# Reshaping a minibinder's interface with adenylate kinase

The surface covered by this binder lay on adenylate kinase from Chryseobacterium, across short strands and the helices and loops beside them. It mixed nonpolar side chains with lysines, a glutamate and exposed backbone. The binder, 67 residues long, met it mainly with two helices.

Target sequence: MFDNIYFLGGIHGSGKGNTAKKILSKSNLIHLEASKVLKWEYISNRENKKVDNITFTQDKLIVNLGKIVTNNNQFLLDGHYCLINKQEEIEKVPLETFIKINPISLSIKIDEPTKIKKRLEQRDSKFYDLDFLIHFQDEEVKYAKFLADYLKKPLFVLNKDLENLLKHIKDENPS

Starting binder sequence: MKRRRNISKKEYEELREIFNELVDLQVILSELYERFKKKGDKESVEIVAAMMEAVMEMMKLLQELMA

Backbone model:
């Protein structure tokens, strides 16, 4: 069980990357991207097998975090509360994954769905359905609130609560 | 107060890519550490541990450069 991870979620196109940069510039957190931590599992000779099971993939995330996370450092784990499965459906990251991560706090970056749609369409040169993006962000927000309540941890909705999050990080890491 | 660096978008992306390669390397080194530990090869374990510490320090420096 970890004791030095701050979790940051938000859907693609929400501006999470810029917000993460701001957090990192004002803190000593080391930035880990969940997708990059997981990608190693699919490249390694031992782990070079295809995995479609989301629970099995999340167990591999926990194993790899254990190999990277050190007790003398603090980490910003950049990921998602919900994922899109092969059927294009919104699927929650298992509660057990968040129990095992045991984040100090949870945060979620949100933005106006119209802005999210515009960013994604520019980035990917393809159509994104606005109603789906609204629903996806809403599902992420609802699940993040559930997780924070269940884990009894603070939740920061970004960027509204960004200053509060930065103060929280500083208070947890006094110099 | 922290200072911002004046790096281009392209430079930032290159540094981020290097950072992520270091994350991959740390996982590989951790597995190598455990393999040498199982063999009882104490000298190799100490060398790999030093490499893992160096990788963590490079990750911190990269973040400072990208800040």
């Amino acid at each position: 069980m970890f004791d030095n991870i701050y979790f940051l979620g938000g859907i693609h196109g929400s501006g999470k990357g810029n917000t993460a940069k701001k957090i990192l510039s004002k803190s000593n957190l080391i930035h880990l991207e969940a997708s990059k931590v997981l990608k190693w599992e699919y490249i390694s000779n031992r782990e070079n097998k295809k995995v479609d099971n989301i629970t099995f993939t999340q167990d591999k995330l926990i194993v790899n975090l254990g190999k990277i996370v050190t007790n003398n450092n603090q980490f910003l784990l950049d990921g998602h509360y919900c994922l899109i499965n092969k059927q294009e459906e919104i699927e929650k990251v298992p509660l057990e994954t968040f129990i095992k991560i045991n984040p100090i706090s949870l945060s979620i970056k949100i933005d106006e769905p119209t802005k999210i749609k515009k960013r994604l369409e520019q980035r990917d040169s393809k159509f994104y359905d606005l109603d789906f993006l609204i629903h996806f962000q809403d599902e992420e927000v609802k699940y993040a609130k559930f997780l924070a309540d269940y884990l009894k941890k603070p939740l920061f909705v970004l960027n509204k609560d960004l200053e509060n999050l930065l103060k929280h990080i500083k208070d947890e890491n006094p110099s | 107060m922290k200072r911002r660096r004046n790096i281009s978008k392209k430079e930032y992306e290159e540094l981020r890519e290097i950072f992520n390669e270091l994350v991959d390397l740390q996982v590989i080194l951790s597995e190598l550490y455990e393999r040498f530990k199982k063999k009882g090869d104490k000298e190799s374990v100490e060398i790999v541990a030093a490499m893992m510490e160096a990788v963590m320090e490079m990750m911190k420096l990269l973040q400072e450069l990208m800040a």

Every structure and outcome here came from a computer prediction of the interface, and none from an experiment. Each mutant was made from and compared with the template, meaning the best design up to that point. All mutations were in the binder.

## The N-terminal loop and the polar side of helix 1

Lys2Pro + Asn20Asp ranked about level with the starting design, which remained the template. In the binder's N-terminal loop, Lys2 had touched target Ser25 and hydrogen-bonded to the backbone of target Ser27; proline did neither. On helix 1, Asp20 gave up asparagine's hydrogen bond to target Glu33 and formed a salt bridge with target Lys36. Its negative charge also sat near Glu33, while binder Arg16 came near the positive Lys36, so attraction and repulsion may have cancelled.

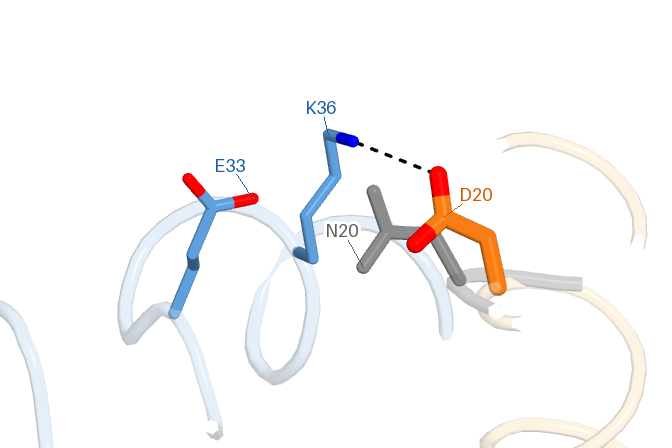
Asn20Asp beside target Glu33 and Lys36, with the old side chain in gray, the new one in orange and target residues in blue. In every panel, a dashed line is a polar contact in that particular model; the text follows the consensus of the predictions, so the two can differ.

Lys2Gly left the ranking essentially unchanged and was not kept. Glycine also lost the contacts with target Ser25 and Ser27, suggesting that this loop position contributed little.

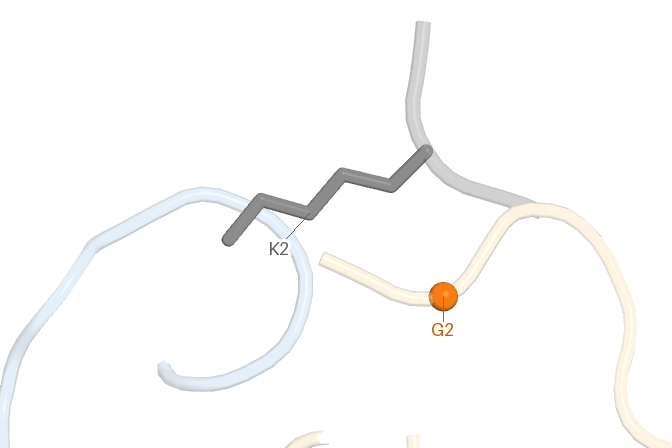
Lys2Gly, with the old binder laid onto the new pose and no target residue near enough to draw.

Asn20Glu + Glu31Tyr was expected to reduce affinity and was dropped. The mutant could not be placed reliably on the target, so only the old contacts offered clues. Glu20 would have brought a negative charge toward target Glu33, and Tyr31 could not reproduce Glu31's salt bridge with target Lys67. Either change might have been responsible.

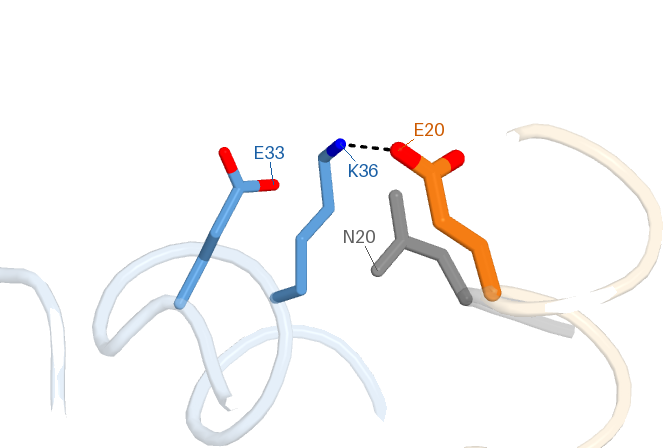
Asn20Glu with target Glu33 and Lys36.

## The middle of the helices and the C-terminus

Val27Ile + Met58Ala ranked better and became the template. On helix 1, Val27 had rested against target Ile68; isoleucine, one carbon larger, also reached Asn64 and Lys67 of the same target helix. Binder position 58, on helix 2, had no lasting contact with the target before or after. A fuller fit at position 27 was a plausible explanation, although the mutations were not tested separately.

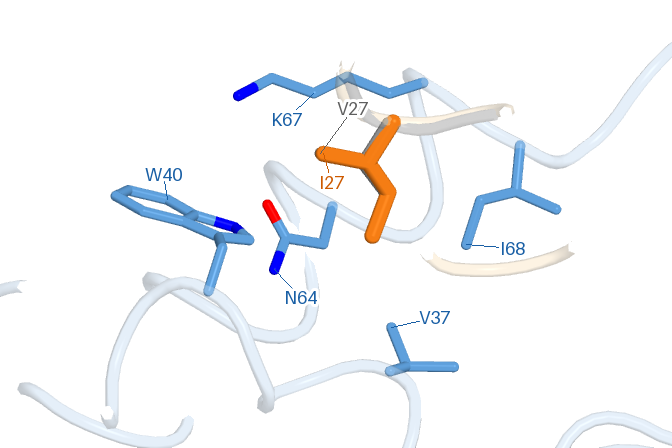
Val27Ile among target Val37, Trp40, Asn64, Lys67 and Ile68.

Ala67Ile was expected to enhance affinity and was carried forward. The binder's C-terminal alanine had made no consistent contact, whereas isoleucine lay against target Leu24, and the binder shifted on the surface. The larger, branched side chain probably helped by covering a nonpolar spot that alanine could not reach.

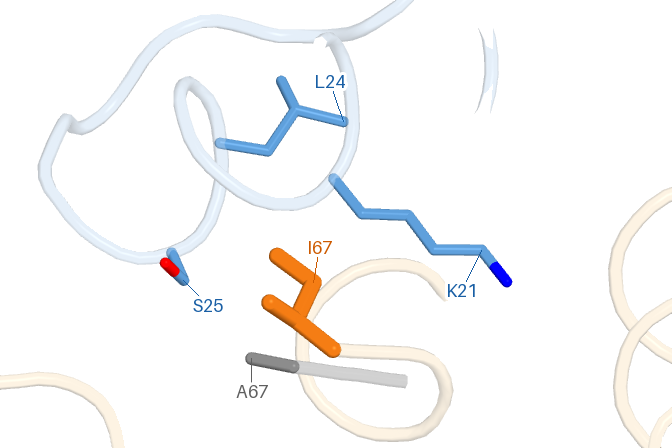
Ala67Ile near target Lys21, Leu24 and Ser25.

Asn20Asp + Glu31Trp ranked worse, leaving the template as it was. Asp20 stayed against target Lys36 and added a salt bridge to it. Trp31, however, lost both the packing and the salt bridge that glutamate had made with target Lys67, and the pose shifted. Since Asp20 had been tolerated in an earlier mutant, position 31 was the likelier cause.

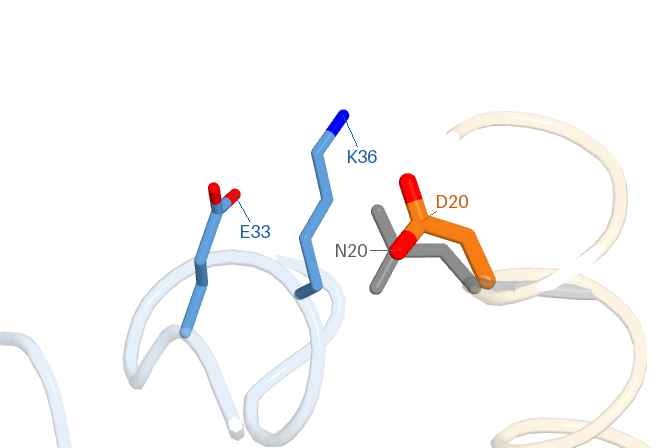
Asn20Asp with target Glu33 and Lys36.

With Val23Ile + Met52Arg the design ranked better, and both mutations entered the template. On helix 1, Ile23 kept valine's contact with target Ile68 and extended to target Leu32 in a strand. On helix 2, Met52 had only grazed target Lys67, but arginine, with hydrogen-bond donors at the end of a long chain, bonded to its backbone. The pose shifted, and binder Glu53 gained a hydrogen bond to target Asn72. The added nonpolar contact, the new polar bonds or both could have mattered.

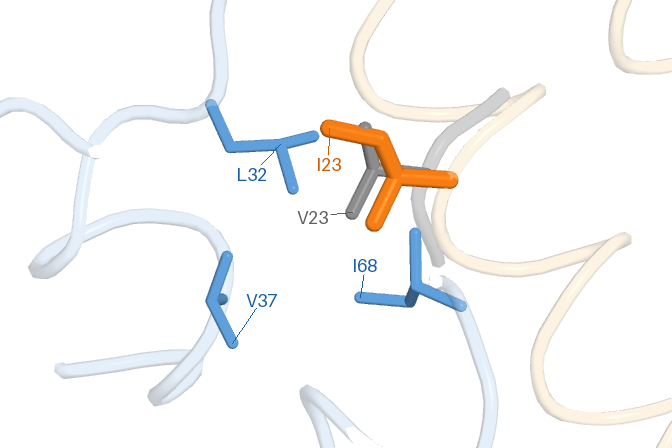
Val23Ile among target Leu32, Val37 and Ile68.

## Hydrogen-bonding positions along both helices

Arg52His was expected to reduce affinity, so arginine stayed. The bond to the backbone of target Lys67 disappeared, and the binder adopted a different pose. There, histidine lay against target Trp40, Tyr42 and Ile43 and hydrogen-bonded to the Ile43 backbone. Histidine was probably too short to stand in for arginine, and new contacts elsewhere did not amount to a better interface.

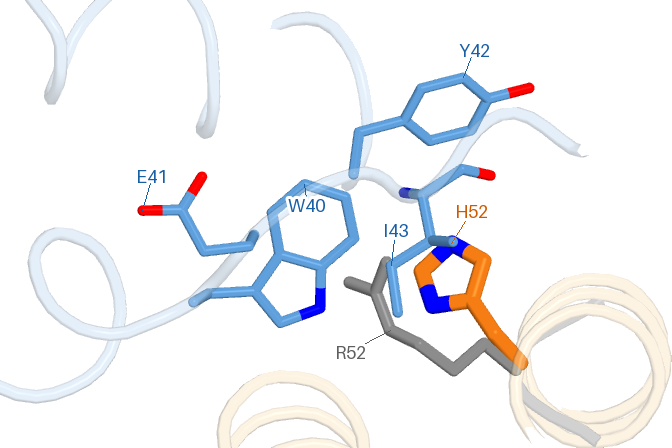
Arg52His near target Trp40, Glu41, Tyr42 and Ile43, with the old binder laid onto the new pose.

Gln63Ile ranked far worse and was discarded. Near the end of helix 2, Gln63 had touched target Leu24 and hydrogen-bonded to the backbone of target Leu29 and His31. With isoleucine, no dependable pose emerged. A glutamine amide can both donate and accept hydrogen bonds, which suits exposed backbone, and a hydrocarbon side chain presumably left those backbone groups without a partner.

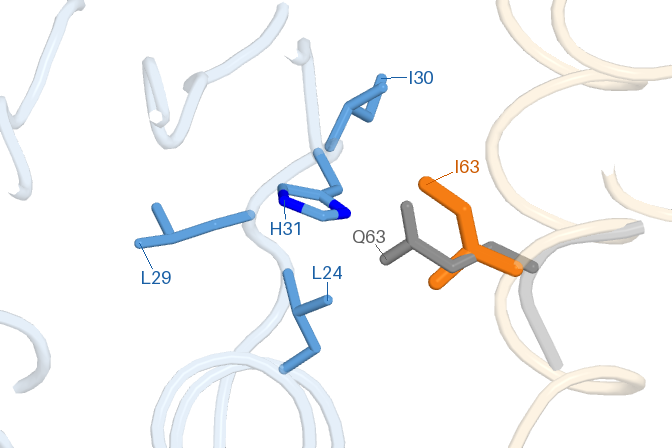
Gln63Ile near target Leu24, Leu29, Ile30 and His31, with the mutant laid onto the earlier design's pose.

Asn20Thr + Gln26Ala was expected to enhance affinity and became the template. On helix 1, Asn20 had by then only leaned on target Lys36, whereas threonine hydrogen-bonded to it without adding negative charge near target Glu33. Ala26 still touched target Ile68, as glutamine had. Elsewhere, binder Ile23 reached Lys36, and binder Glu53 exchanged its hydrogen bond to target Asn72 for bonds to target Thr70 and Asn73. With changes spread over both helices, neither mutation could be credited alone.

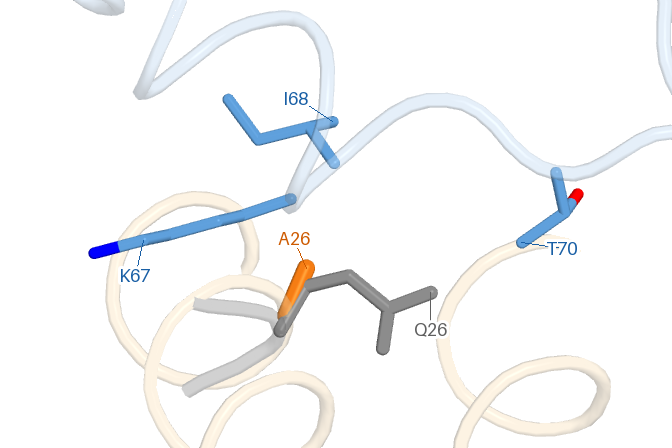
Gln26Ala beside target Lys67, Ile68 and Thr70.

For Gln63Met the ranking was far worse, and glutamine was retained. The bonds to the backbone of target Leu29 and His31 were lost, and the binder settled differently. Methionine lay against target Ile30, Thr70 and Phe75, with its own backbone bonded to target Asn73. Both a branched and a flexible nonpolar residue had now fared badly here, pointing to the amide's hydrogen bonds as the important feature.

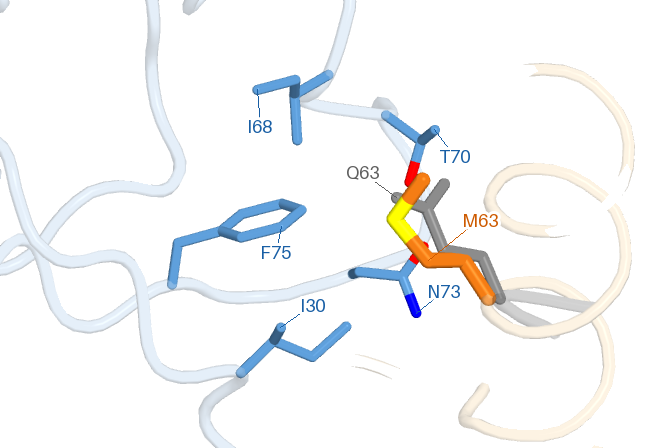
Gln63Met near target Ile30, Ile68, Thr70, Asn73 and Phe75, with the old binder laid onto the new pose.

## The flanks of the interface

Glu31Val + Ile67Glu was expected to reduce affinity sharply and was not kept. Val31 lost glutamate's packing and salt bridge with target Lys67. At the binder's C-terminus, Glu67 left the target Leu24 and Ser25 patch that isoleucine had covered and, in a different pose, hydrogen-bonded to target Asn72. A charge pair and a nonpolar contact had vanished together, so their separate costs were unknown.

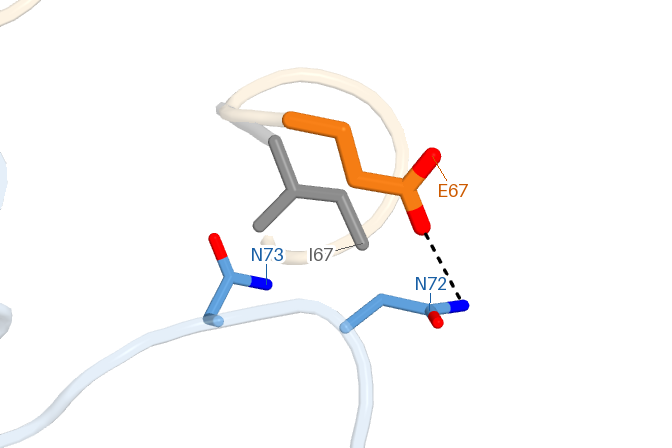
Ile67Glu near target Asn72 and Asn73, with the old binder laid onto the new pose.

Arg16Asn ranked on a par with the template and did not replace it. On helix 1, Arg16 had formed a salt bridge with target Glu33 and a backbone hydrogen bond to target Lys36, while holding its positive charge near that lysine. Asparagine hydrogen-bonded to Lys36 and removed both the attraction and the repulsion, perhaps an even trade.

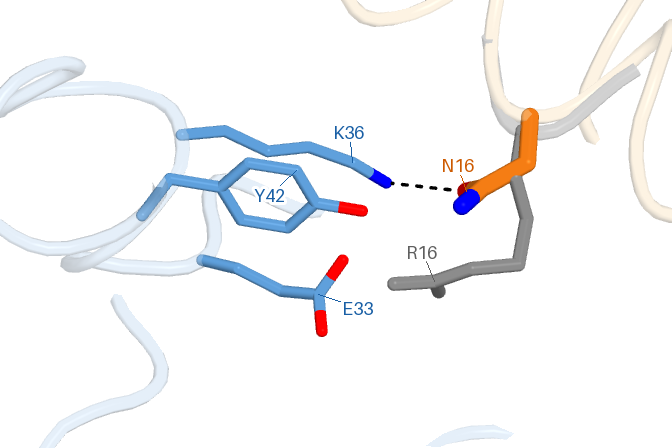
Arg16Asn with target Glu33, Lys36 and Tyr42.

Ser30Gly ranked better and was adopted. On helix 1, serine had rested against target Lys67, which glycine only brushed. Binder Arg52 gained a hydrogen bond to the backbone of target Val69 and contact with target Thr70. Meanwhile, binder Ile23 lost touch with target Ile68, and binder Gln63 with target Ile30. Glycine usually costs a helix some stability, but removing the side chain may have let helix 2 settle against the target's loop.

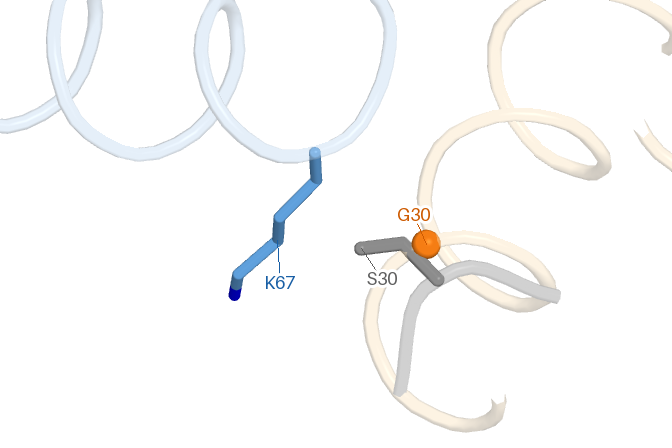
Ser30Gly beside target Lys67.

Asp24Glu was expected to leave affinity much the same and was not carried forward. Asp24, on helix 1, had made only marginal contact with target Lys39. The longer glutamate found no lasting partner, so little seemed to be at stake there.

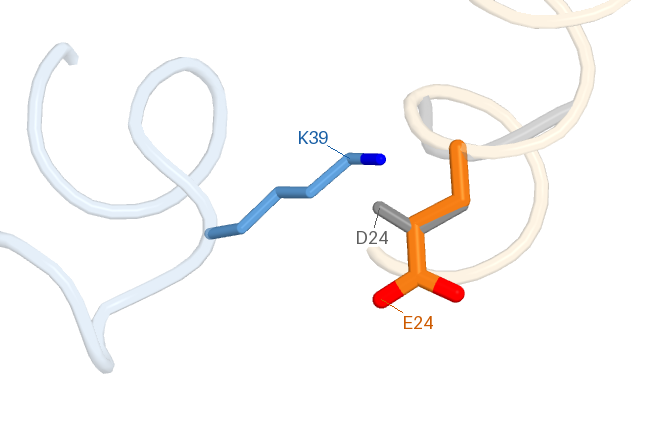
Asp24Glu near target Lys39.

Ile28Asp + Leu62Val made no clear difference to the ranking, and the template stood. Neither position 28 on helix 1 nor position 62 on helix 2 engaged the target consistently, before or after. Binder Gln63 regained contact with target Ile30, without evident benefit.

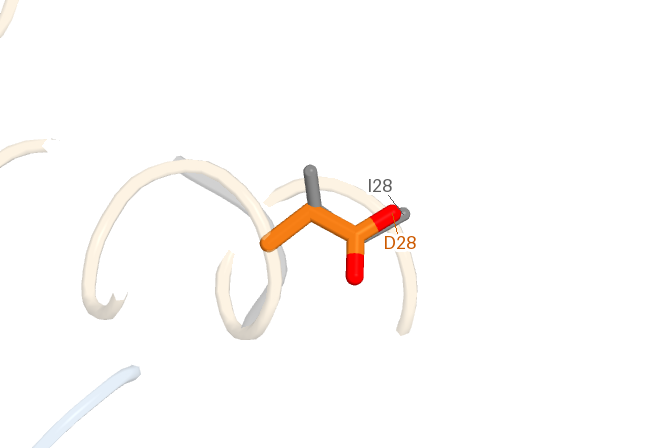
Ile28Asp, with no target residue near enough to draw.

Arg16Glu ranked about the same and was left out. Reversing the charge reversed the relationships: glutamate formed a salt bridge with target Lys36 and sat near the like charge of target Glu33. With positive, neutral and negative residues all ranking alike, these opposite target charges appeared to offer binder position 16 no net preference.

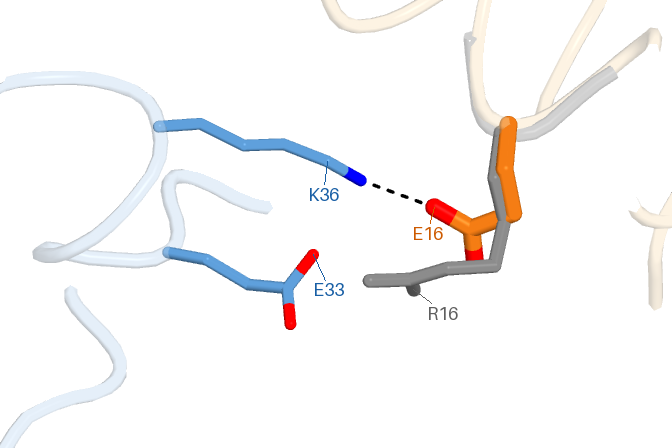
Arg16Glu with target Glu33 and Lys36.

## The interface as a whole

The best design was the template that emerged from Ser30Gly, carrying Asn20Thr + Val23Ile + Gln26Ala + Val27Ile + Ser30Gly + Met52Arg + Met58Ala + Ala67Ile. It ranked far better than the start, and its interface was predicted with confidence.

Final binder sequence: MKRRRNISKKEYEELREIFTELIDLAIILGELYERFKKKGDKESVEIVAAMREAVMEAMKLLQELMI

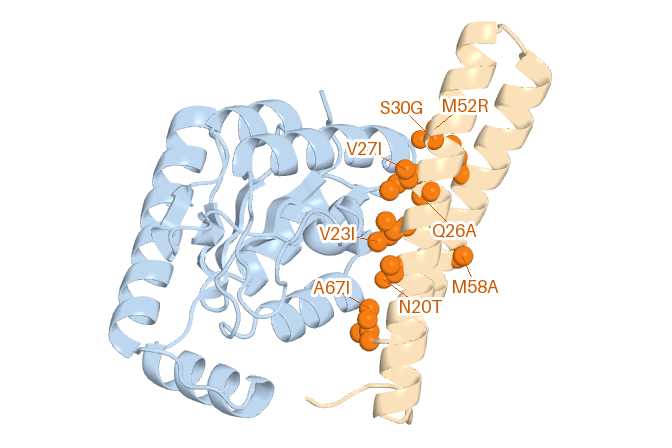
The final complex, with the target in pale blue, the binder in pale orange and side chains that differ from the start as orange spheres.

On helix 2, the predictions favored side chains able to hydrogen-bond to the target's backbone: Gln63 for target Leu29 and His31, and the long Arg52 for target Lys67 and Val69. At the C-terminus they favored nonpolar Ile67 over target Leu24 and Ser25. Single mutations supported each of these choices. Between them, binder Glu53, Met56, Met59 and Lys60 covered target Ile30, Thr70, Asn73 and Phe75, but were never varied.

On helix 1, the favored design placed Ile23 against target Leu32 and Lys36, and Ile27 against target Asn64, Lys67 and Ile68. Small residues at binder positions 26 and 30 faced that same target helix, neutral Thr20 bonded to target Lys36, and acidic Glu31 paired with target Lys67. Of these, only Gly30 was tested alone. Binder Tyr12 and Phe19, also never varied, met target Lys21 and His31.

The predictions disfavored nonpolar replacements for binder Gln63, histidine in place of Arg52, and every combination that removed Glu31, especially the one that also put an acidic side chain at position 67. They were largely indifferent to the changes tried at binder positions 2, 16, 24, 28 and 62. Overall, they favored a binder that kept its hydrogen bonds to the target's backbone and fitted branched nonpolar side chains against the target's leucines and isoleucines.